Substitutions in a nanobody against a bacterial YhcH/YjgK/YiaL family protein

Target, a bacterial YhcH/YjgK/YiaL family protein: MIVDTLANRHIYQSLSPRIATALAHLATTDFSQLPVGNYPLDGDNIFVIVNDYQTKPQSTEPFEVHQKYIDVQYVVSGEEEFGYLPLADQTPSKPYFDKHDYAEFDYESNKKNASYIQLKAGMFALFFPGDMHMPGTSDSPVAVRKVVIKVKI

Starting nanobody, numbered sequentially along the chain: EVQLLESGGGEVQPGGSLRLSCAASGFTLGDYQMSWYRQAPGKQREWVSIINTAGYTLYAESVKGRFTISRDNAKNTLYLQMSSLRAEDTAVYYCARQEIGRYGSYSPPAFAYWGQGTLVTVKP

Predicted complex (target, then binder):
């Protein structure tokens, strides 16, 4: 798991060409004008998801993981907290579903082992397949515009 | 049960036009971002066009200005109007329902639902 400001993106561009492409796309695009949706950037290799939502209390949200794609999560406006812990031998509450590249883990069973990090406008996080993450939370509802770039491994 | 059924494919001369249809059942088409993809023989599947729930459209550079995506929510049907067809447009065309997840959680291919495809052949 990586968390940083977009201004520091050059530190991470050697991780892979596709991560470098994703971070450059964040730096050169005005996402305030794009409608909510899923936008192909490089065929099946890189997808851009623009989403608007209100944050929710941690107790209402599950942890999730992916196996085929890396998440590059970027806050355009607003702010949120995300929970993080390493994937090990935890039991999913929703087993991995190949069509969504998605598995889910119960909050109550995992909350005490997690770290909680603030993601503010202009910050990004990288979540790899071994990174259990629970985004979209805060104590009081906050309007968030978030970009998630999915990068195929 | 979610189903997508493409139709309207066929053989056409270069410069010709076709209109593809994708009949959706088991869900309300207007509640989802919908896409057209194509796959030429021996090539990887490539995206062609999207239309989101707000009606925003986007096109692959290779089809921009020649293809138009639209939908008719009363008929629960997605369309692809193709004009100025070229040999490189020969492919099987698929419609797909896109799945984003609550916080962008679902990864591509978050196309849990695909049609069976309709063949478009542009003759020399």
């Amino acid at each position: 798991m990586i968390v940083d400001t977009l201004a520091n993106r050059h530190i991470y561009q050697s991780l892979s060409p596709r991560i470098a492409t994703a971070l450059a796309h964040l730096a050169t695009t005005d996402f305030s004008q794009l409608p909510v949706g899923n936008y192909p950037l490089d065929g099946d290799n890189i997808f851009v998801i623009v989403n608007d939502y209100q944050t929710k209390p941690q107790s209402t949200e599950p942890f999730e993981v992916h196996q085929k794609y890396i998440d590059v999560q970027y806050v355009v406006s607003g702010e949120e907290e995300f929970g993080y812990l390493p994937l090990a031998d935890q039991t999913p509450s929703k087993p991995y579903f190949d069509k969504h590249d998605y598995a889910e883990f119960d909050y109550e069973s995992n909350k005490k082992n997690a770290s909680y990090i603030q993601l503010k406008a202009g910050m990004f996080a990288l979540f790899f397949p071994g990174d259990m993450h629970m985004p979209g939370t805060s104590d009081s509802p906050v309007a968030v515009r978030k970009v998630v770039i999915k990068v195929k491994i | 049960e979610v189903q997508l059924l493409e139709s309207g494919g066929g053989e056409v001369q270069p410069g010709g036009s076709l209109r593809l249809s994708c009949a959706a059942s088991g869900f309300t088409l207007g509640d989802y971002q919908m896409s057209w993809y194509r796959q030429a023989p021996g090539k990887q599947r490539e995206w062609v066009s999207i239309i989101n729930t707000a009606g925003y459209t986007l096109y692959a550079e290779s089809v921009k200005g020649r293809f138009t995506i639209s939908r008719d929510n009363a008929k629960n049907t997605l369309y692809l109007q193709m004009s100025s067809l070229r040999a490189e447009d020969t492919a099987v065309y698929y419609c797909a329902r896109q799945e984003i997840g609550r916080y962008g959680s679902y990864s591509p291919p978050a196309f849990a639902y695909w049609g069976q495809g309709t063949l478009v052949t542009v003759k020399p």

All structures, and every gain or loss described here, were computed rather than measured.

1. Asn52Ile and Tyr106Leu were made in the starting nanobody, the initial template. Asn52 in CDR2 had hydrogen-bonded to the backbone of target Val36, and Tyr106 in CDR3 had rested against target His100 and Tyr102. The modelled interface deteriorated. The variant could not be placed reliably, so its contacts were unknown; losing either the polar amide or the aromatic ring may have mattered.

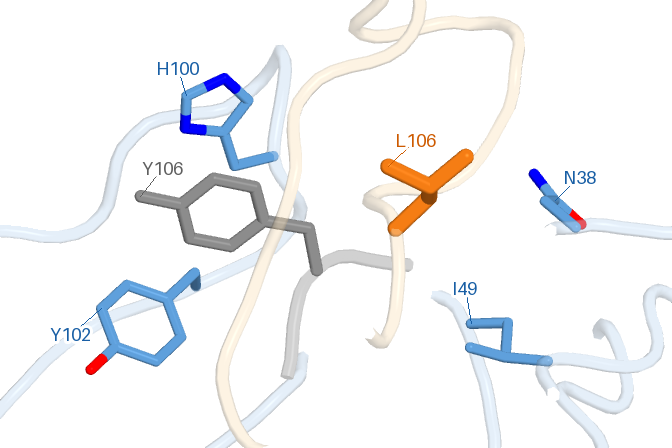
Tyr106Leu overlaid on the template's pose, with the old side chain gray, the new one orange and target residues, including His100 and Tyr102, blue. In every panel, a dashed line is a polar contact in that particular model; only those that persist from model to model count as bonds in the text.

2. The next variant combined Gln33Tyr in CDR1 with Tyr103Phe and Ser107Arg in CDR3. Gln33 had bonded to the backbone of target Asn38, Tyr103 to target Glu61, and Ser107 to target His100, Asp101 and Lys150. This set worsened the modelled interface and left the binding mode uncertain. Phenylalanine lacks the hydroxyl for the Glu61 bond, and the two enlarged side chains may have crowded the site.

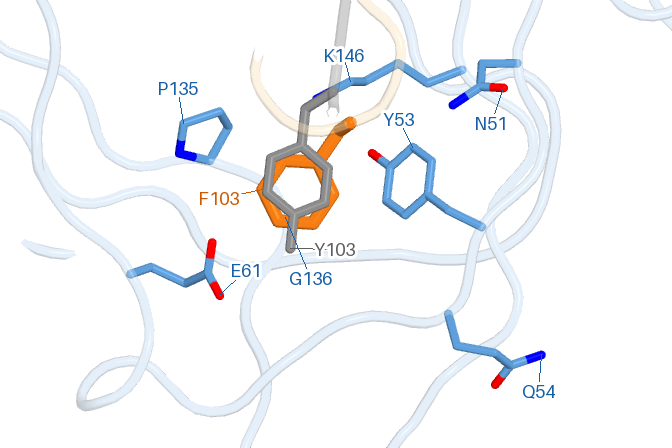
Tyr103Phe with target Tyr53, Glu61, Pro135 and Gly136.

3. Ser105Val, Tyr106Phe and Pro109Val all fell in CDR3. Ser105 had hydrogen-bonded to target Glu64, Tyr106 had touched target His100 and Tyr102, and Pro109 had met target Tyr69. The modelled interface deteriorated, and no dependable arrangement emerged. Valine's inability to replace the serine hydroxyl was one possible cause.

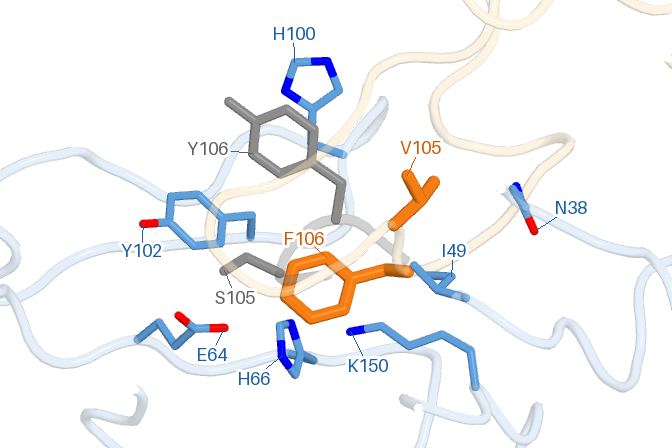
Ser105Val and Tyr106Phe overlaid on the template's pose, with target Glu64, His100 and Tyr102.

4. Asn52Leu, Arg102Gln and Tyr106Met replaced, respectively, a hydrogen-bond partner of target Val36, a CDR3 salt-bridge partner of target Glu61, and the ring beside target His100 and Tyr102. The result was a poorer modelled interface. Without a trustworthy placement, the contacts could not explain the decline.

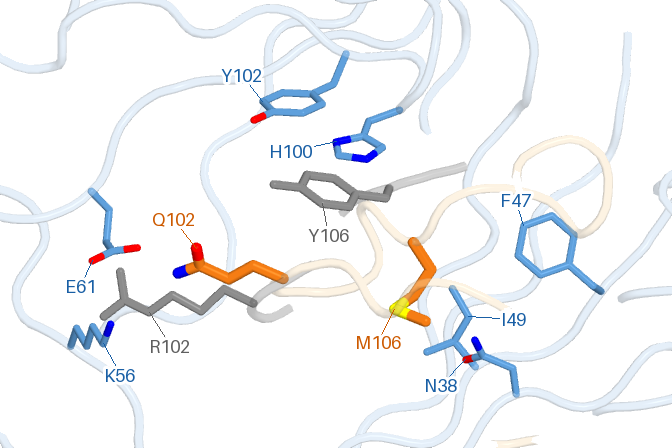
Tyr106Met and Arg102Gln with target Lys56, Glu61, His100 and Tyr102.

5. Gln33His, Ser105Gln and Tyr106Gln altered residues that had engaged target Asn38, Glu64 and the His100/Tyr102 pair, respectively. Again the modelled interface deteriorated, and the new contacts could not be assigned. Glutamine may have been too long for the serine's place, or a poor substitute for an aromatic ring.

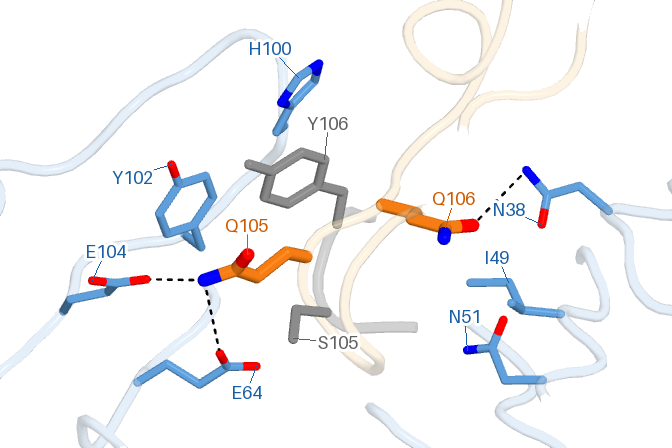
Ser105Gln and Tyr106Gln with target Glu64, His100 and Tyr102.

6. Gly101Pro and Ser107Gly were paired in CDR3. Gly101 had only grazed target Asn51, whereas Ser107 had touched target Tyr69 and bonded to target His100, Asp101 and Lys150. The modelled interface improved, and this variant became the template. Pro101 lay against target Ile49 and made a backbone hydrogen bond to Asn51, while Gly107 kept only the backbone bond to His100. Among nearby shifts, binder Glu99 gained a backbone bond to target Asn38 as binder Gln98 lost its bond there. Proline may have steadied the loop, although neither substitution was tested alone.

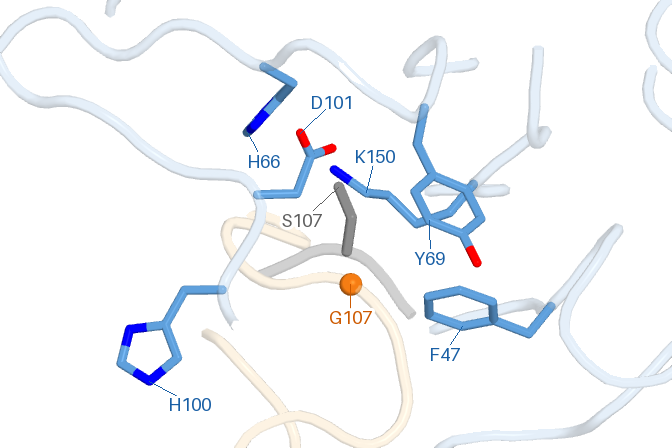
Ser107Gly with target Tyr69, His100, Asp101 and Lys150.

7. Ile100Pro and Tyr103His followed, also in CDR3. Ile100 had contacted target Val36, Gly37 and Asn51; Tyr103 had sat against target Tyr53, Pro135 and Gly136 while bonding to Glu61. The modelled interface deteriorated sharply, with no reliable placement. Consecutive prolines may have distorted the loop, and histidine may have been too short to fill the tyrosine's site.

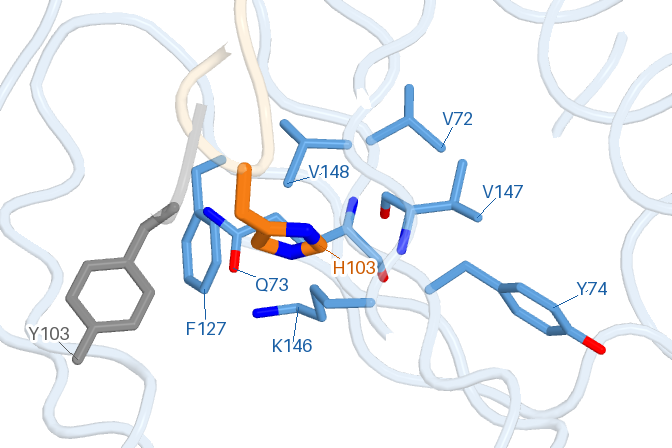
Tyr103His overlaid on the template's pose, with target Gln73, Tyr74, Phe127 and Val148.

8. Gln98Ile, Pro109Glu and Ala110Gly changed both flanks of CDR3. In the template, Gln98 had just brushed target Asn38, Pro109 had lacked a consistent partner, and Ala110 had touched target His100. The modelled interface improved greatly, and all three were carried forward. Ile98 settled against Asn38, as did binder Gln33 and Phe111. Glu109 lay along target Lys99, and Gly110 formed a backbone-to-backbone hydrogen bond with that lysine. Glycine's flexibility may have allowed this bond, while the lysine's positive charge may have offset repulsion between Glu109 and nearby target Asp98.

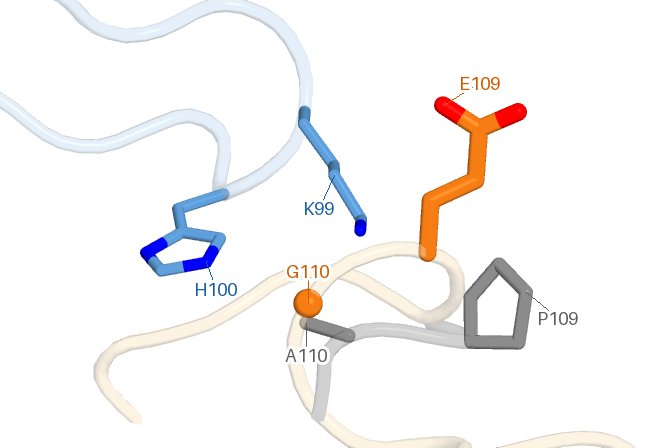
Ala110Gly and Pro109Glu with target Lys99 and His100.

9. Gln33Thr and Tyr103Leu replaced the glutamine bonded to the backbone of target Asn38 and the tyrosine spanning target Tyr53, Glu61, Pro135 and Gly136. A large deterioration of the modelled interface followed. Thr33 only skimmed target Val36, and Leu103 retained just Tyr53 and Gly136. Binder Gly104 and Ser105 also lost backbone bonds, although binder Arg102 regained its salt bridge to Glu61. The shorter side chains apparently could not preserve the hydrogen-bond network.

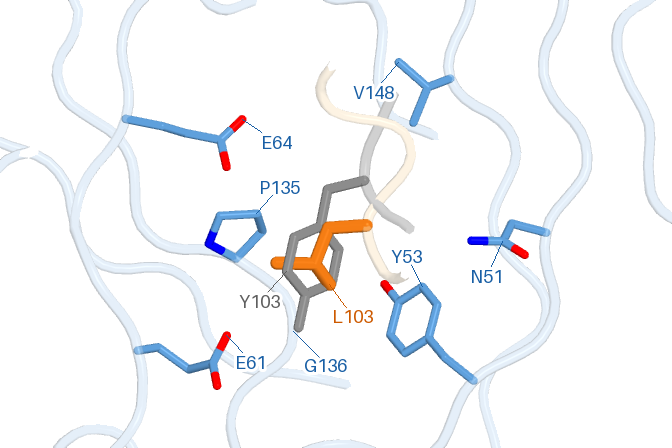
Tyr103Leu with target Tyr53, Glu61, Pro135 and Gly136.

10. Ala54Asp and Thr57Ile changed two CDR2 residues that had made no persistent contact with the target. The modelled interface improved, and both entered the template. Asp54 now touched target Pro35, Ile57 still had no regular partner, and binder Leu58 lost contact with target Tyr39. The added contact may have helped, but this exchange did not clearly explain the gain.

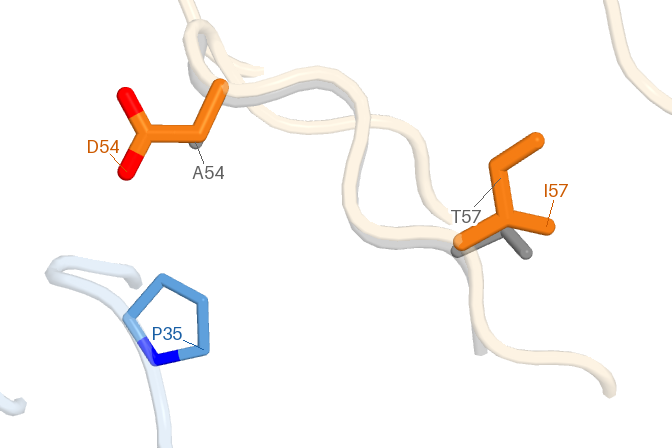
Ala54Asp and Thr57Ile with target Pro35.

11. Asp54Ser was combined with the reversion Pro101Gly. Asp54 had touched target Pro35, and Pro101 had engaged target Ile49 and Asn51. The modelled interface became much worse. Ser54 had no lasting contact, Gly101 scarcely reached Asn51, and binder Asn52 lost its hydrogen bonds to target Val36 and Tyr39. Both loops may have loosened, though the two effects could not be separated.

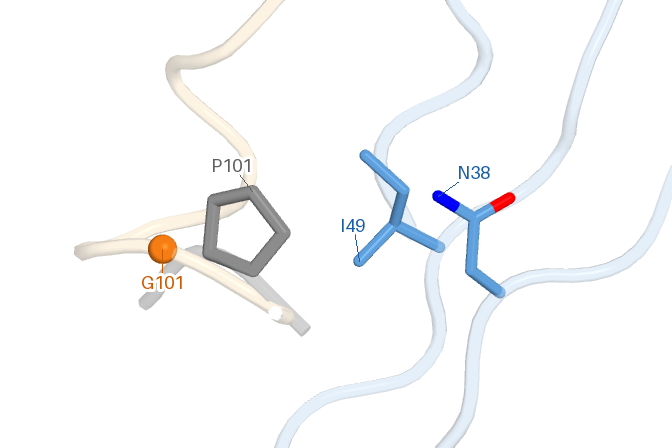
Pro101Gly with target Asn38 and Ile49.

12. Arg102Lys and Ser105Glu came next. Arg102 had lain against target Tyr53 and Lys56 and bonded to the backbone of target Gln54; Ser105 had bonded to target Glu64 beside target Tyr102. The modelled interface deteriorated. Lys102 kept Tyr53 and Glu105 kept Tyr102, but both hydrogen bonds disappeared, as did that between binder Tyr103 and target Glu61. Lysine probably could not reproduce arginine's bonding geometry, and a carboxylate seemed ill suited to the acidic Glu64.

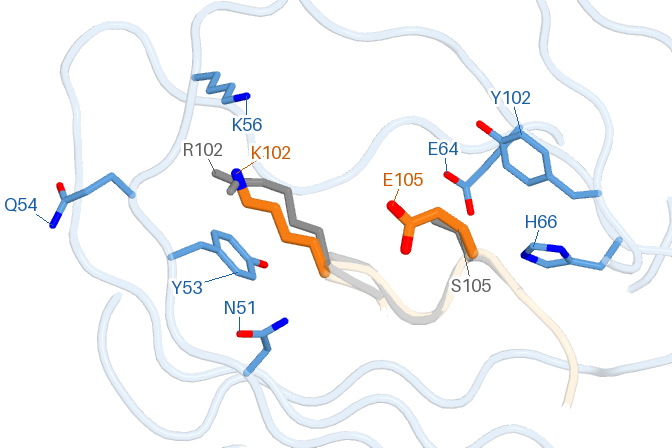
Ser105Glu and Arg102Lys with target Tyr53, Gln54, Glu64 and Tyr102.

13. Tyr56Ala in CDR2 and Phe111Ile in CDR3 exchanged two aromatic residues. Tyr56 had covered target Leu34, Pro35 and Tyr39, and Phe111 had covered target Asn38 and Phe47. The modelled interface deteriorated markedly. Ala56 made no stable contact, Ile111 met its partners only faintly, and binder Asn52 and Glu99 lost hydrogen bonds. The broad rings may have both buried target surface and supported neighbouring contacts.

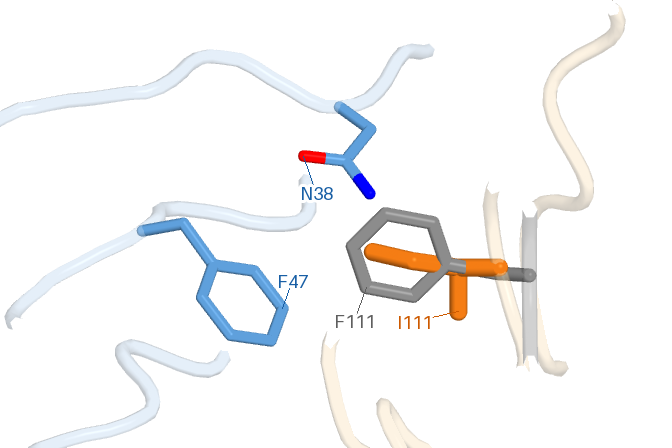
Phe111Ile with target Asn38 and Phe47.

14. Tyr103His was paired with the reversion Glu109Pro. Tyr103 had engaged target Tyr53, Glu61, Pro135 and Gly136, and Glu109 had leaned on target Lys99. Together they left the modelled interface far poorer. His103 kept only Tyr53, Pro109 touched target Asp44 instead of Lys99, and binder Arg102 lost contact with Tyr53. The smaller ring and the proline may have shifted CDR3.

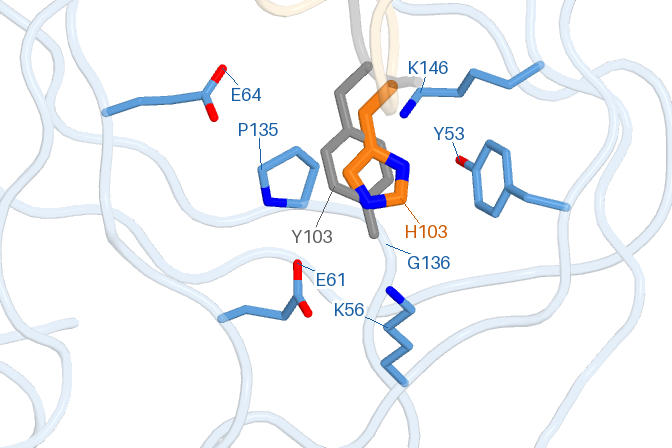
Tyr103His with target Tyr53, Glu61, Pro135 and Gly136.

15. Pro101Ile, Tyr106Glu and Phe111Val were introduced together. Pro101 had contacted target Ile49 and Asn51, Tyr106 target His100 and Tyr102, and Phe111 target Asn38 and Phe47. The modelled interface deteriorated severely, and the geometry of the complex was unresolved. Losing two aromatic surfaces along with proline's backbone constraint was a plausible cause.

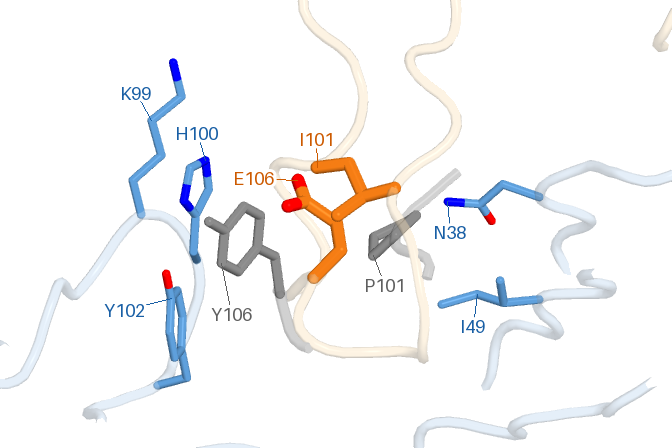
Tyr106Glu and Pro101Ile with target Ile49, His100 and Tyr102.

16. Arg102Pro and Tyr103His changed adjacent residues. Arg102 had reached target Tyr53, Gln54 and Lys56, and Tyr103 target Tyr53, Glu61, Pro135 and Gly136. There was a steep decline in the modelled interface. Pro102 made only glancing contact with target Asn51, as did His103 with Glu61, and binder Ser105 lost its bond to target Glu64. This stretch of the loop appeared to have lost its anchors.

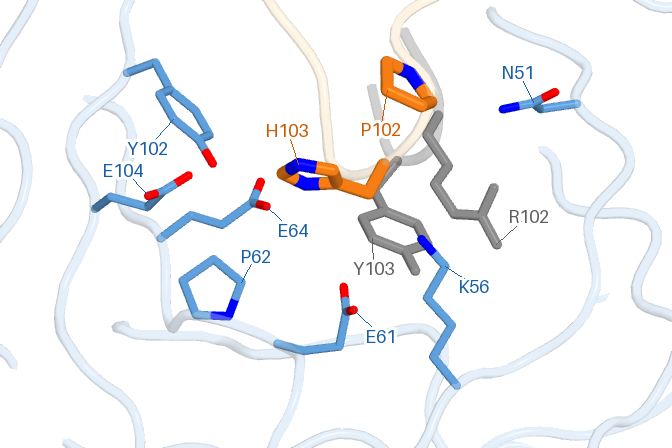
Tyr103His and Arg102Pro with target Asn51, Lys56, Glu61 and Glu64.

17. This variant carried Ile100Pro, Gly110Glu and Phe111Pro. Ile100 had touched target Val36, Gly37 and Asn51, Gly110 had bonded to the backbone of target Lys99, and Phe111 had met target Asn38 and Phe47. The modelled interface deteriorated greatly, with no credible placement. All three substitutions restrict the backbone, so CDR3 may have been unable to adopt its earlier shape.

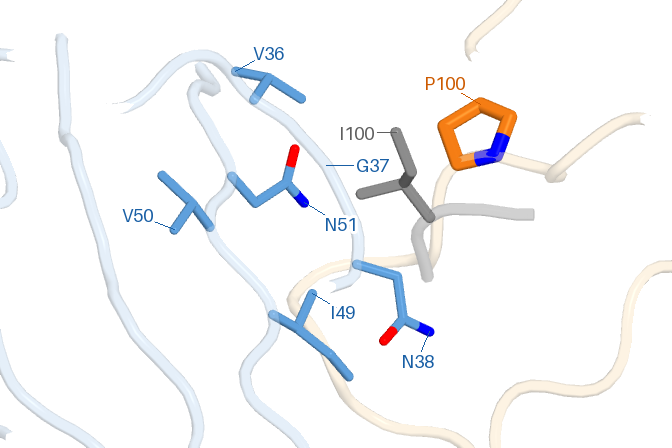
Ile100Pro with target Val36, Gly37 and Asn51.

18. Tyr56Asn, Arg102Lys and Glu109Ala were combined. Tyr56 had covered target Leu34, Pro35 and Tyr39, Arg102 had engaged target Tyr53, Gln54 and Lys56, and Glu109 had contacted target Lys99. The modelled interface worsened substantially. Asn56 retained only Pro35, Lys102 kept Tyr53 without the Gln54 bond, and Ala109 hardly reached Lys99, which also lost its bond to binder Gly110. Losses at three separate patches probably added up.

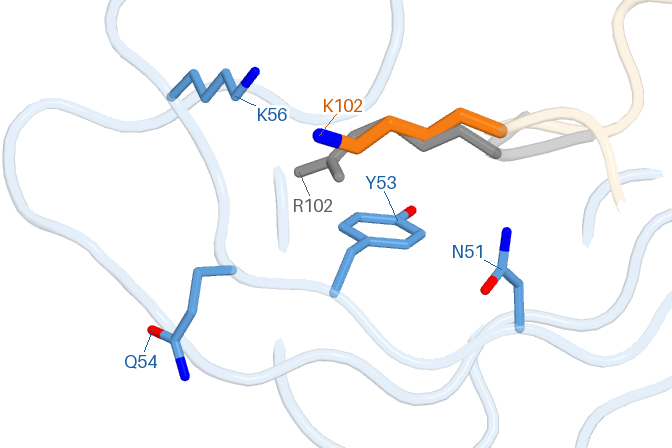
Arg102Lys with target Tyr53, Gln54 and Lys56.

The best design was variant 10, carrying Ala54Asp, Thr57Ile, Gln98Ile, Gly101Pro, Ser107Gly, Pro109Glu and Ala110Gly. Its interface was confidently modelled and greatly improved over the start.

Final sequence: EVQLLESGGGEVQPGGSLRLSCAASGFTLGDYQMSWYRQAPGKQREWVSIINTDGYILYAESVKGRFTISRDNAKNTLYLQMSSLRAEDTAVYYCARIEIPRYGSYGPEGFAYWGQGTLVTVKP

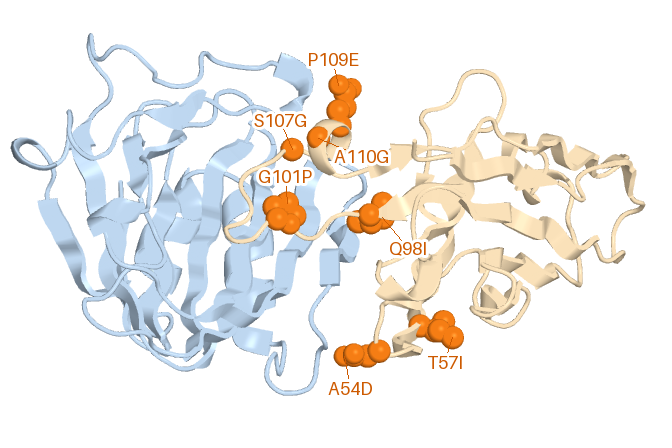
The final complex, with the target pale blue, the binder pale orange and side chains that differ from the start as orange spheres.

The predictions favored a binder with aromatic rings on four target patches: Tyr56 on Leu34, Pro35 and Tyr39; Tyr103 on Tyr53, Pro135 and Gly136, with a hydrogen bond to Glu61; Tyr106 on His100 and Tyr102; and Phe111 on Asn38 and Phe47. Around these, they favored polar side chains of suitable reach, with binder Gln33, Asn52 and Arg102 bonding to the target backbone and a small Ser105 bonding to target Glu64.

In CDR3, the preferred combination had hydrophobic Ile98 and Ile100, rigid Pro101, glycines at 107 and 110 bonding to the backbone of target His100 and Lys99, and Glu109 beside that lysine. In CDR2, it had Asp54 against target Pro35, accompanied by Ile57. The predictions disfavored variants that shrank the binder's aromatic residues, replaced Arg102, enlarged Ser105 or put proline at 100. Because substitutions always came in groups, these preferences were better supported for combinations than for any single position.